Engineer: The target is an HPt domain-containing protein from Paracoccaceae.

Target sequence: MNVMQHSDIIARKIAEIRPRFLAELSVRLDRFDVLRDQIDTVADPGPLLDELMQGAHRNSGLAATLGFHELGQLSHRAELAIRDHRATARPRPTSDLLDLIDDLLGEMALILQD

Starting nanobody, numbered sequentially: QVQLVESGGGSVQAGGSLRLSCAASGSTSRIRYMAWFRQAPGKGREGVAVIRYNGDYADAVKGRFTISQDNAKNTLYLQMNSLKPEDTAMYYCAASTEYPSSGLEKLQLLMSYWGQGTQVTVSS

Predicted complex (target, then binder):
């Protein structure tokens, strides 16, 4: 298999995956907005944070391949920070964690304005 | 639809202070964040401050400007101290229905609503 044929296969895969990734990202951002609003008011935000963590994990799987490097980095950082928070006994996220989650939601929104 | 109305602009000598206000009215329930921007004559619009848990300010105004908000009244404030001639600009209030991104430069792209602006003029 020559280099030009291999690169054509990769480009076609990206063209197939990108629209679906963006459609899923849009749905996920809508859900993330609801979760983020609820974190401010509920007594135990743990389950909401768990759902955010799962969605962030899904963002990072294809982000770099599709050229969304900042999204990938923010998604990974948010996932790890939520995991670390959930390992503590504290129910309330810190301001630094909330800022990181907000940075992630903002990056998702910026990508989807395209 | 949301309307944003700035007030508190004016002329002041260098070293002086001004307090800007921005009243939001209309369908404000979906506003997530508000911020201040400014535009000097012949320049691009730039972010000045956004209110977060850890407040973000442009480097040029850190330590001199303070952003604050009265959530009950949907009012955003900018306290401007130690004003310099370089601060002369039209100041705009803006509001977003999205959560903010990192960086004041990207934040402009997320803004859904803009006020008409209020002029601040700082004489040397």
């Amino acid at each position: 298999m020559n280099v030009m044929q291999h690169s054509d296969i990769i480009a076609r895969k990206i063209a197939e995956i990108r629209p679906r990734f963006l459609a899923e990202l849009s749905v996920r951002l809508d859900r993330f907005d609801v979760l983020r609003d609820q974190i401010d008011t509920v007594a135990d935000p743990g389950p909401l944070l768990d759902e955010l963590m799962q969605g962030a994990h899904r963002n990072s799987g294809l982000a770099a391949t599709l050229g969304f490097h900042e999204l990938g980095q923010l998604s990974h950082r948010a996932e790890l920070a939520i995991r670390d928070h959930r390992a503590t006994a504290r129910p309330r996220p810190t301001s630094d964690l909330l800022d990181l989650i907000d940075d992630l939601l903002g990056e998702m929104a910026l990508i989807l304005q395209d | 639809q949301v309307q944003l109305v700035e007030s508190g602009g004016g002329s002041v000598q260098a070293g002086g202070s001004l307090r800007l206000s921005c009243a939001a009215s209309g369908s404000t329930s979906r506003i997530r964040y508000m911020a201040w921007f400014r535009q000097a004559p012949g320049k691009g619009r730039e972010g000045v401050a956004v209110i977060r848990y850890n407040g973000d300010y442009a480097d040029a105004v850190k330590g001199r400007f303070t952003i604050s908000q009265d959530n009950a009244k949907n009012t955003l404030y900018l306290q401007m101290n130690s004003l310099k001639p370089e601060d002369t600009a039209m100041y705009y209030c803006a509001a977003s229905t999205e959560y903010p991104s990192s960086g004041l430069e990207k934040l402009q792209l997320l803004m859904s609503y803009w006020g008409q602006g209020t002029q601040v003029t700082v004489s040397s």

Analyst: All structures and binding outcomes here are computed, and none has been checked by experiment.

Engineer: What happens with binder Asn54 to Gly in CDR2, together with Ser102 to Asp in CDR3?

Analyst: Predicted binding is greatly reduced, and no reliable complex emerges. In the starting design, Asn54 hydrogen-bonds to target Asp96 and Asp99, while Ser102 lies against target Asp103. Glycine removes the bonding side chain, and aspartate puts acid beside acid. Either could be responsible.

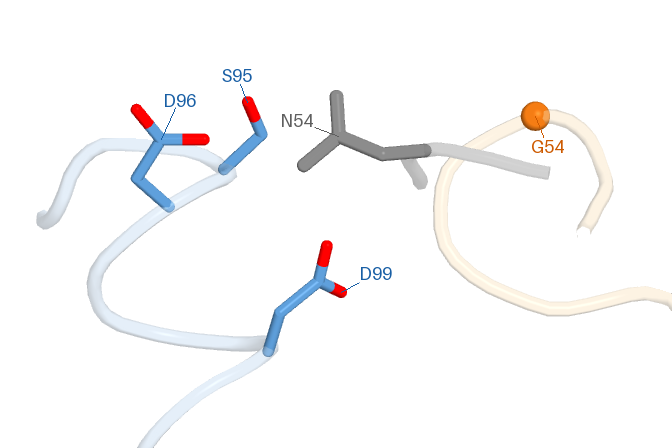
Asn54 to Gly, overlaid on the earlier pose near Ser95, Asp96 and Asp99, with the old side chain gray, the new orange and target residues blue. The close-ups each come from a single predicted structure, whose polar contacts are dashed; the text follows the consensus of the predictions, so the two can differ.

Engineer: How about Arg52 to Leu in CDR2 with Leu109 to Phe in CDR3?

Analyst: This is expected to be a far weaker binder, with no dependable placement. Leucine cannot reproduce Arg52's salt bridges to target Asp99 and Asp103, and phenylalanine adds bulk where Leu109 meets target Leu110. Their effects cannot be separated.

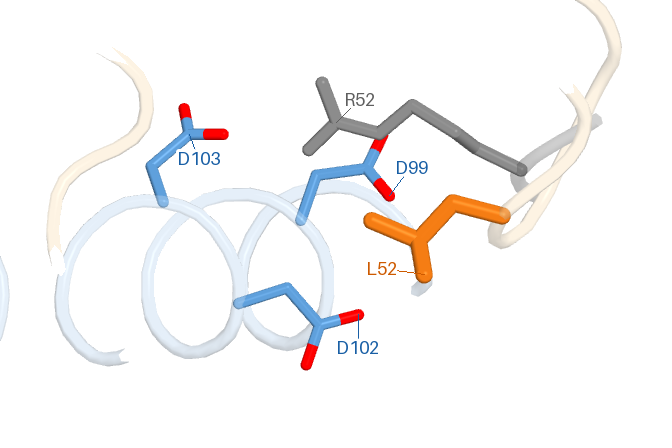
Arg52 to Leu, overlaid on the earlier pose near target Asp99, Asp102 and Asp103.

Engineer: And Asn54 to Lys alone?

Analyst: It is predicted to be very damaging, leaving the pose uncertain. A positive charge might seem to suit target Asp96 and Asp99, but the short amide of asparagine probably offers a hydrogen-bonding geometry that the long lysine cannot match.

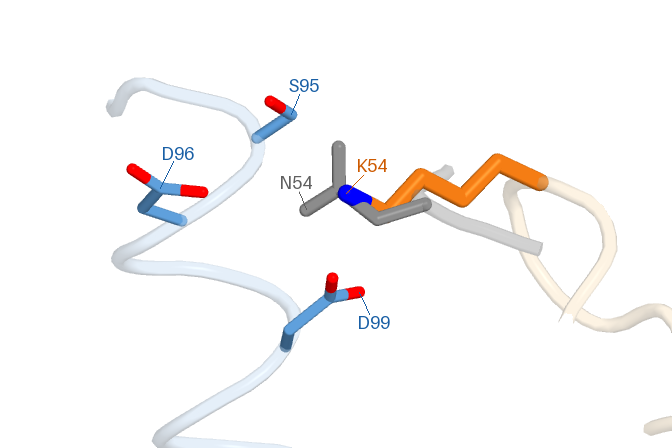
Asn54 to Lys, overlaid on the earlier pose near target Ser95, Asp96 and Asp99.

Engineer: What about Arg32 to Pro in CDR1 with Tyr99 to Phe in CDR3?

Analyst: That design is a much poorer predicted binder and has no trustworthy pose. Arg32 forms a salt bridge with target Asp37, and Tyr99 hydrogen-bonds to the same residue. Proline removes the charge and constrains the loop, while phenylalanine lacks the hydroxyl, so both may weaken the hold on Asp37.

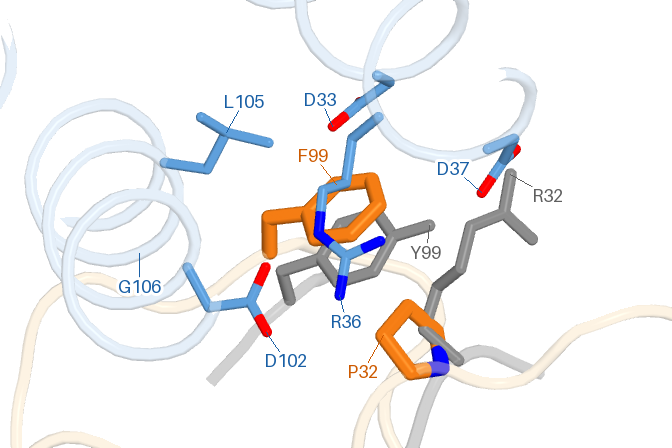
Tyr99 to Phe and Arg32 to Pro, overlaid on the earlier pose near target Asp33, Arg36, Asp37, Asp102 and Leu105.

Engineer: What does Tyr53 to Asn do in CDR2?

Analyst: It is predicted to be tolerated, with little change. Tyrosine hydrogen-bonds to target Asp40 and rests on Ser95 and Leu98. Asparagine keeps that packing and trades the Asp40 bond for bonds to target Arg36, Ser95, Asp99 and Asp102. The exchange appears roughly even, and the starting sequence remains the best design so far.

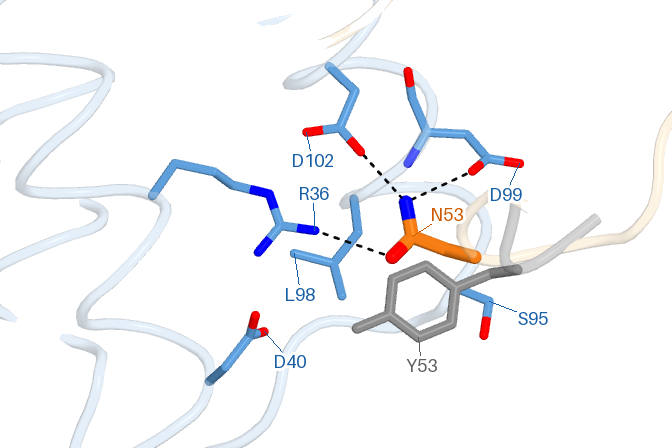
Tyr53 to Asn among target Arg36, Asp40, Ser95, Leu98, Asp99 and Asp102.

Engineer: Suppose CDR3 takes Tyr99 to Val and Leu110 to Phe.

Analyst: Predicted binding falls sharply, and the complex cannot be placed with confidence. Valine is probably too short to replace tyrosine against target Arg36, Asp102 and Leu105, and its side chain cannot bond to Asp37. Phenylalanine might also crowd the contact between the binder's Leu110 and the target's Leu110.

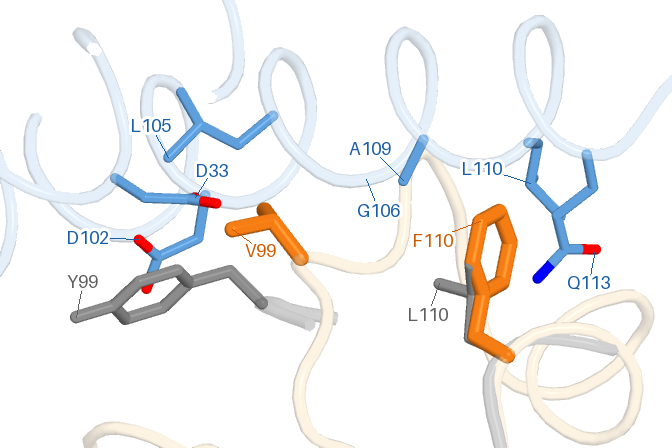
Tyr99 to Val and Leu110 to Phe, overlaid on the earlier pose near target Asp102, Leu105, Gly106 and Leu110.

Engineer: And Tyr99 to Leu with Ser101 to Arg, also in CDR3?

Analyst: The pair is expected to make a much weaker binder, again without a reliable pose. Leucine lacks both the ring and the hydroxyl of tyrosine. Ser101 sits against target Gly106, where arginine may not fit. Tyr99 looks valuable, although none of these designs changes it alone.

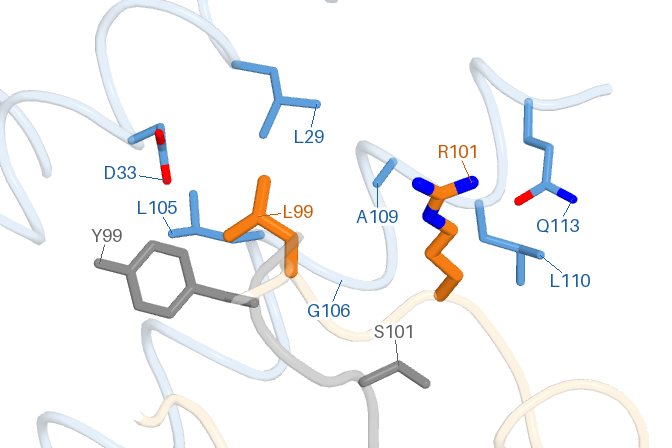
Tyr99 to Leu and Ser101 to Arg near target Leu29, Asp33, Leu105, Gly106 and Ala109.

Engineer: What about Glu98 to Arg with Gly103 to Asp, both in CDR3?

Analyst: Predicted binding is improved, and both substitutions carry forward in the best design so far. Glu98 sits near the like charge of target Asp33. Arginine makes a salt bridge there, keeps the contact with Ala109 and adds one with Leu29. Turning repulsion into attraction is the likely explanation, since binder position 103 has no steady target contact before or after, though an effect on loop shape remains possible.

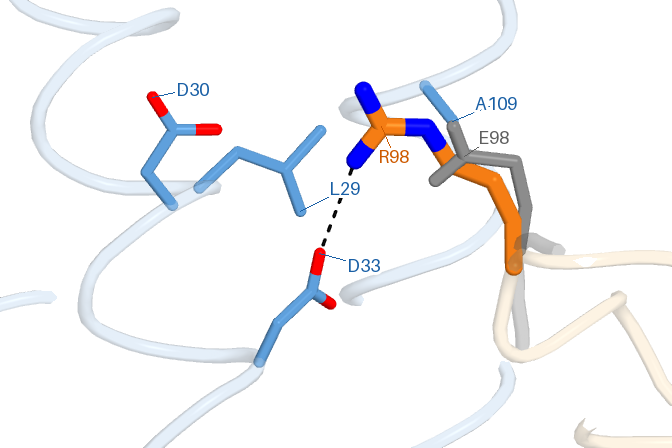
Glu98 to Arg beside target Leu29, Asp30, Asp33 and Ala109.

Engineer: On that background, how does binder Leu110 to Asn fare?

Analyst: It is a far poorer predicted binder, with an unresolved pose. The leucine now lies against target Gly106 and Leu110. Asparagine is similar in size but polar, which suggests that this patch needs hydrophobic contact.

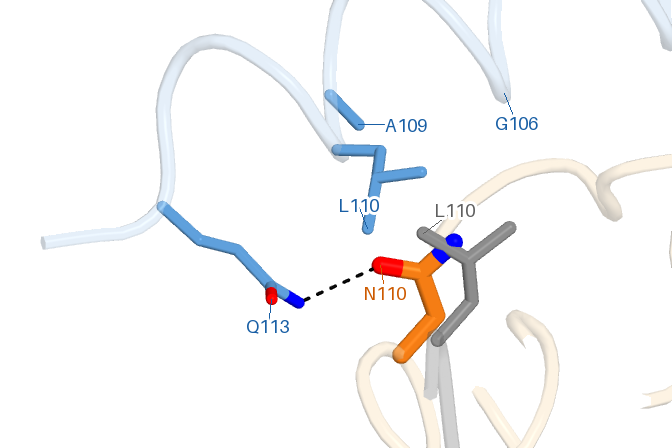
Binder Leu110 to Asn near target Gly106, Ala109, Leu110 and Gln113.

Engineer: And Tyr53 to Phe?

Analyst: Predicted binding is reduced. The ring still touches target Ser95 and Leu98, but the hydrogen bond to Asp40 goes with the hydroxyl. Asparagine gives up that bond too, yet makes others. Phenylalanine seems to keep the bulk without any polar compensation.

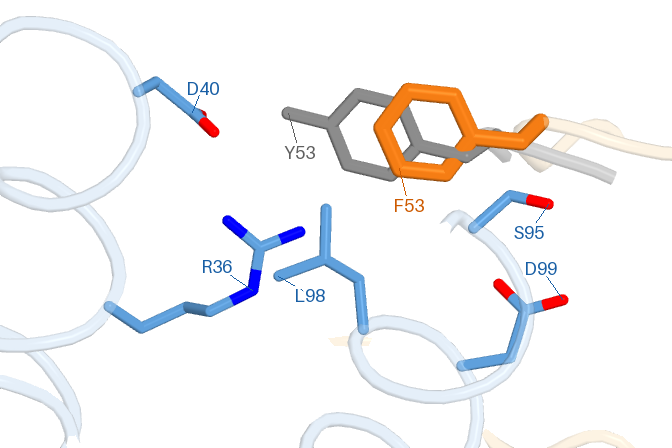
Tyr53 to Phe near target Arg36, Asp40, Ser95, Leu98 and Asp99.

Engineer: What happens with Tyr53 to Gly plus Ser101 to Gly?

Analyst: The combination is predicted to be advantageous and becomes the best design so far. Gly53 gives up the tyrosine's contacts, but its backbone hydrogen-bonds to target Asp99, as does that of Asn54. Position 101 only grazes the target either way. Binder Arg98 gains a salt bridge to target Asp30, while binder Lys106 loses those to Glu70 and Glu107. The glycines may let the loops settle differently, but neither can be credited alone.

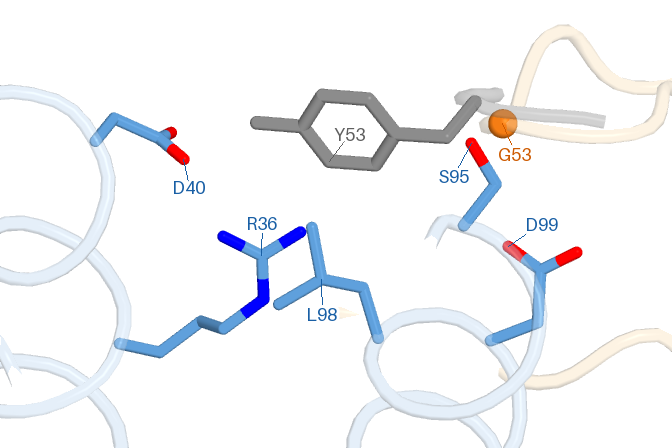
Tyr53 to Gly near target Arg36, Asp40, Ser95, Leu98 and Asp99.

Engineer: From there, what about Gly53 to Asp?

Analyst: Predicted binding is essentially unchanged, so glycine stays. Aspartate keeps the backbone bond to target Asp99 and adds contact with Ser95 and Leu98. That packing may be offset by placing a negative charge near an acidic surface.

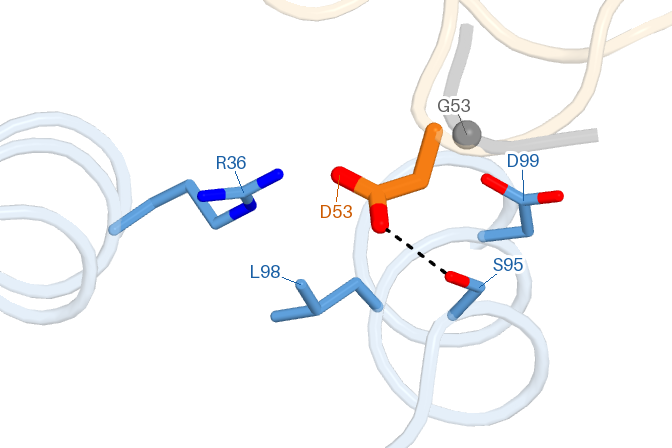
Gly53 to Asp near target Arg36, Ser95, Leu98 and Asp99.

Engineer: How does Arg32 to Tyr with Arg52 to Met turn out?

Analyst: It is expected to be a far weaker binder, with no credible placement. Arg32 now forms salt bridges with target Asp33 and Asp37, and Arg52 with Asp99 and Asp103. Neutral side chains can make none of these, though the pairing hides which loss matters more.

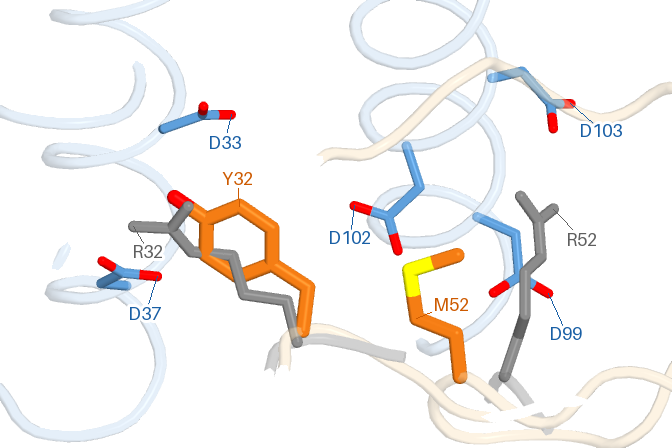
Arg52 to Met and Arg32 to Tyr, overlaid on the earlier pose near target Asp33, Asp37, Asp99, Asp102 and Asp103.

Engineer: And Arg32 to Leu by itself?

Analyst: That substitution is predicted to be severely damaging, and the pose becomes unreliable. Leucine offers only a nonpolar surface to target Asp33 and Asp37. With nothing else changed, this points to Arg32 as an anchor.

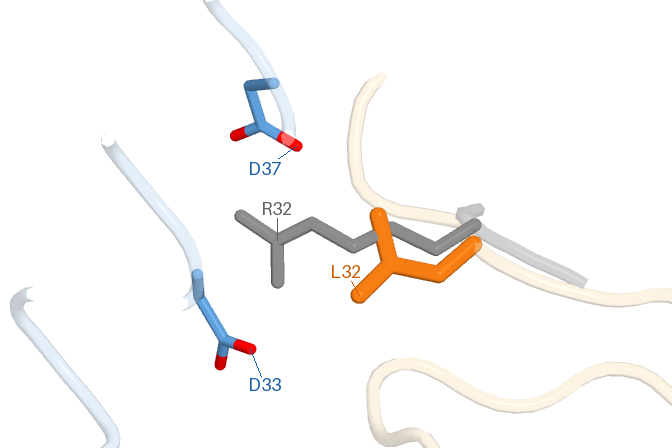
Arg32 to Leu, overlaid on the earlier pose beside target Asp33 and Asp37.

Engineer: What about Arg32 to Lys with Leu109 to Ser?

Analyst: Predicted binding is greatly reduced. Lysine keeps the salt bridge to target Asp37 but loses Asp33, perhaps because arginine's broad guanidinium group spans the acids better. Ser109 keeps the backbone bond to target Gln113 but loses the packing against target Leu110. Some CDR2 hydrogen bonds to target Asp96 and Asp99 also disappear. Either substitution could drive the decline.

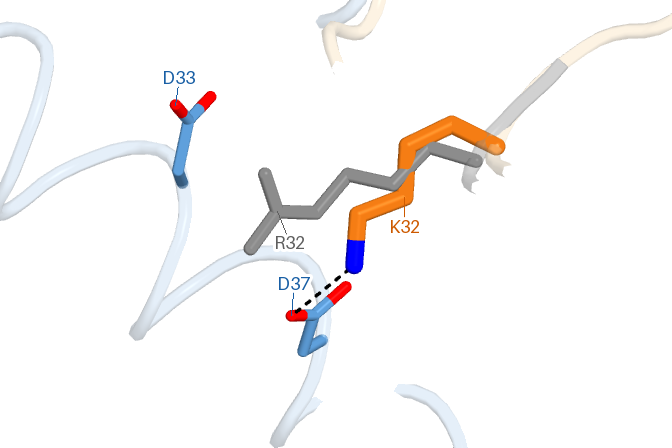
Arg32 to Lys beside target Asp33 and Asp37.

Engineer: What does Tyr33 to Arg do in CDR1?

Analyst: It gives a much better predicted binder, now the best design so far. The tyrosine's hydrogen bond to target Asp102 is replaced by a salt bridge. The new arginine also lies near target Arg36, but attraction to the aspartate apparently outweighs that repulsion.

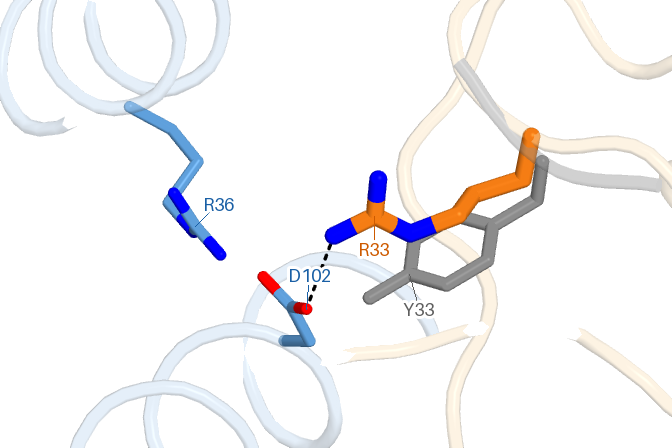
Tyr33 to Arg beside target Arg36 and Asp102.

Engineer: And Arg52 to Gly with Thr97 to Leu in CDR3?

Analyst: The pair is predicted to be tolerated, without a clear gain, and is not carried forward. Gly52 loses the salt bridge to target Asp103 and only brushes Asp99, while position 97 goes from a faint contact with target Asp33 to no steady one. Small gains may compensate, including a backbone bond between binder Gly101 and target Asp102. Arg52 is therefore dispensable in this setting, which cautions against blaming its loss alone for the earlier declines.

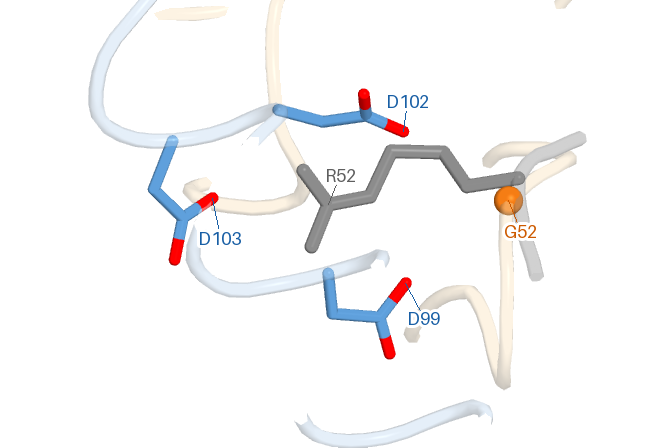
Arg52 to Gly near target Asp99, Asp102 and Asp103.

Engineer: Which design is best overall?

Analyst: The one combining Tyr33 to Arg, Tyr53 to Gly, Glu98 to Arg, Ser101 to Gly and Gly103 to Asp. It is expected to be a far stronger binder than the start, and its modelled interface is confident.

Final sequence: QVQLVESGGGSVQAGGSLRLSCAASGSTSRIRRMAWFRQAPGKGREGVAVIRGNGDYADAVKGRFTISQDNAKNTLYLQMNSLKPEDTAMYYCAASTRYPGSDLEKLQLLMSYWGQGTQVTVSS

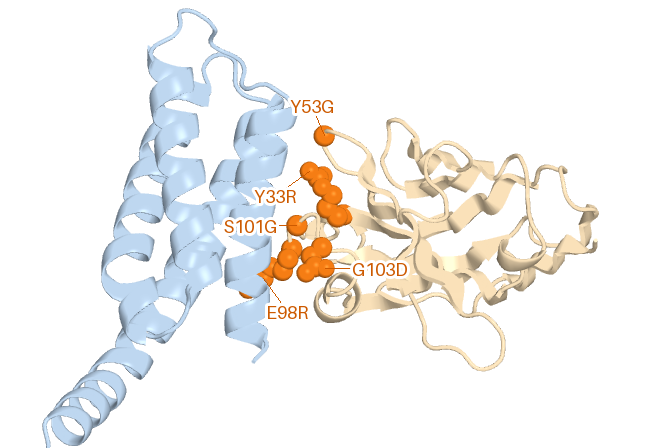
The whole final complex, with the target pale blue, the binder pale orange and side chains that differ from the start as orange spheres.

Engineer: So what does this target want from a binder?

Analyst: The predictions favor well-placed arginines against its aspartate-rich helices: binder Arg32 at target Asp33 and Asp37, Arg33 at Asp102, and Arg98 at Asp30 and Asp33. Positive charge does not suit every site, since binder position 54 prefers asparagine to lysine beside target Asp96 and Asp99. Position 53 accepts glycine or a small polar residue whose backbone reaches target Asp99, while Arg52 appears more negotiable.

The predictions also favor a leucine at binder position 110 on the hydrophobic patch around target Leu110. With less certainty, they support keeping Leu109 beside it and Tyr99 for its packing and its bond to target Asp37. The things to avoid are an uncharged residue at binder position 32, phenylalanine at 53, lysine at 54, a polar residue at 110 and, probably, an acid at 98.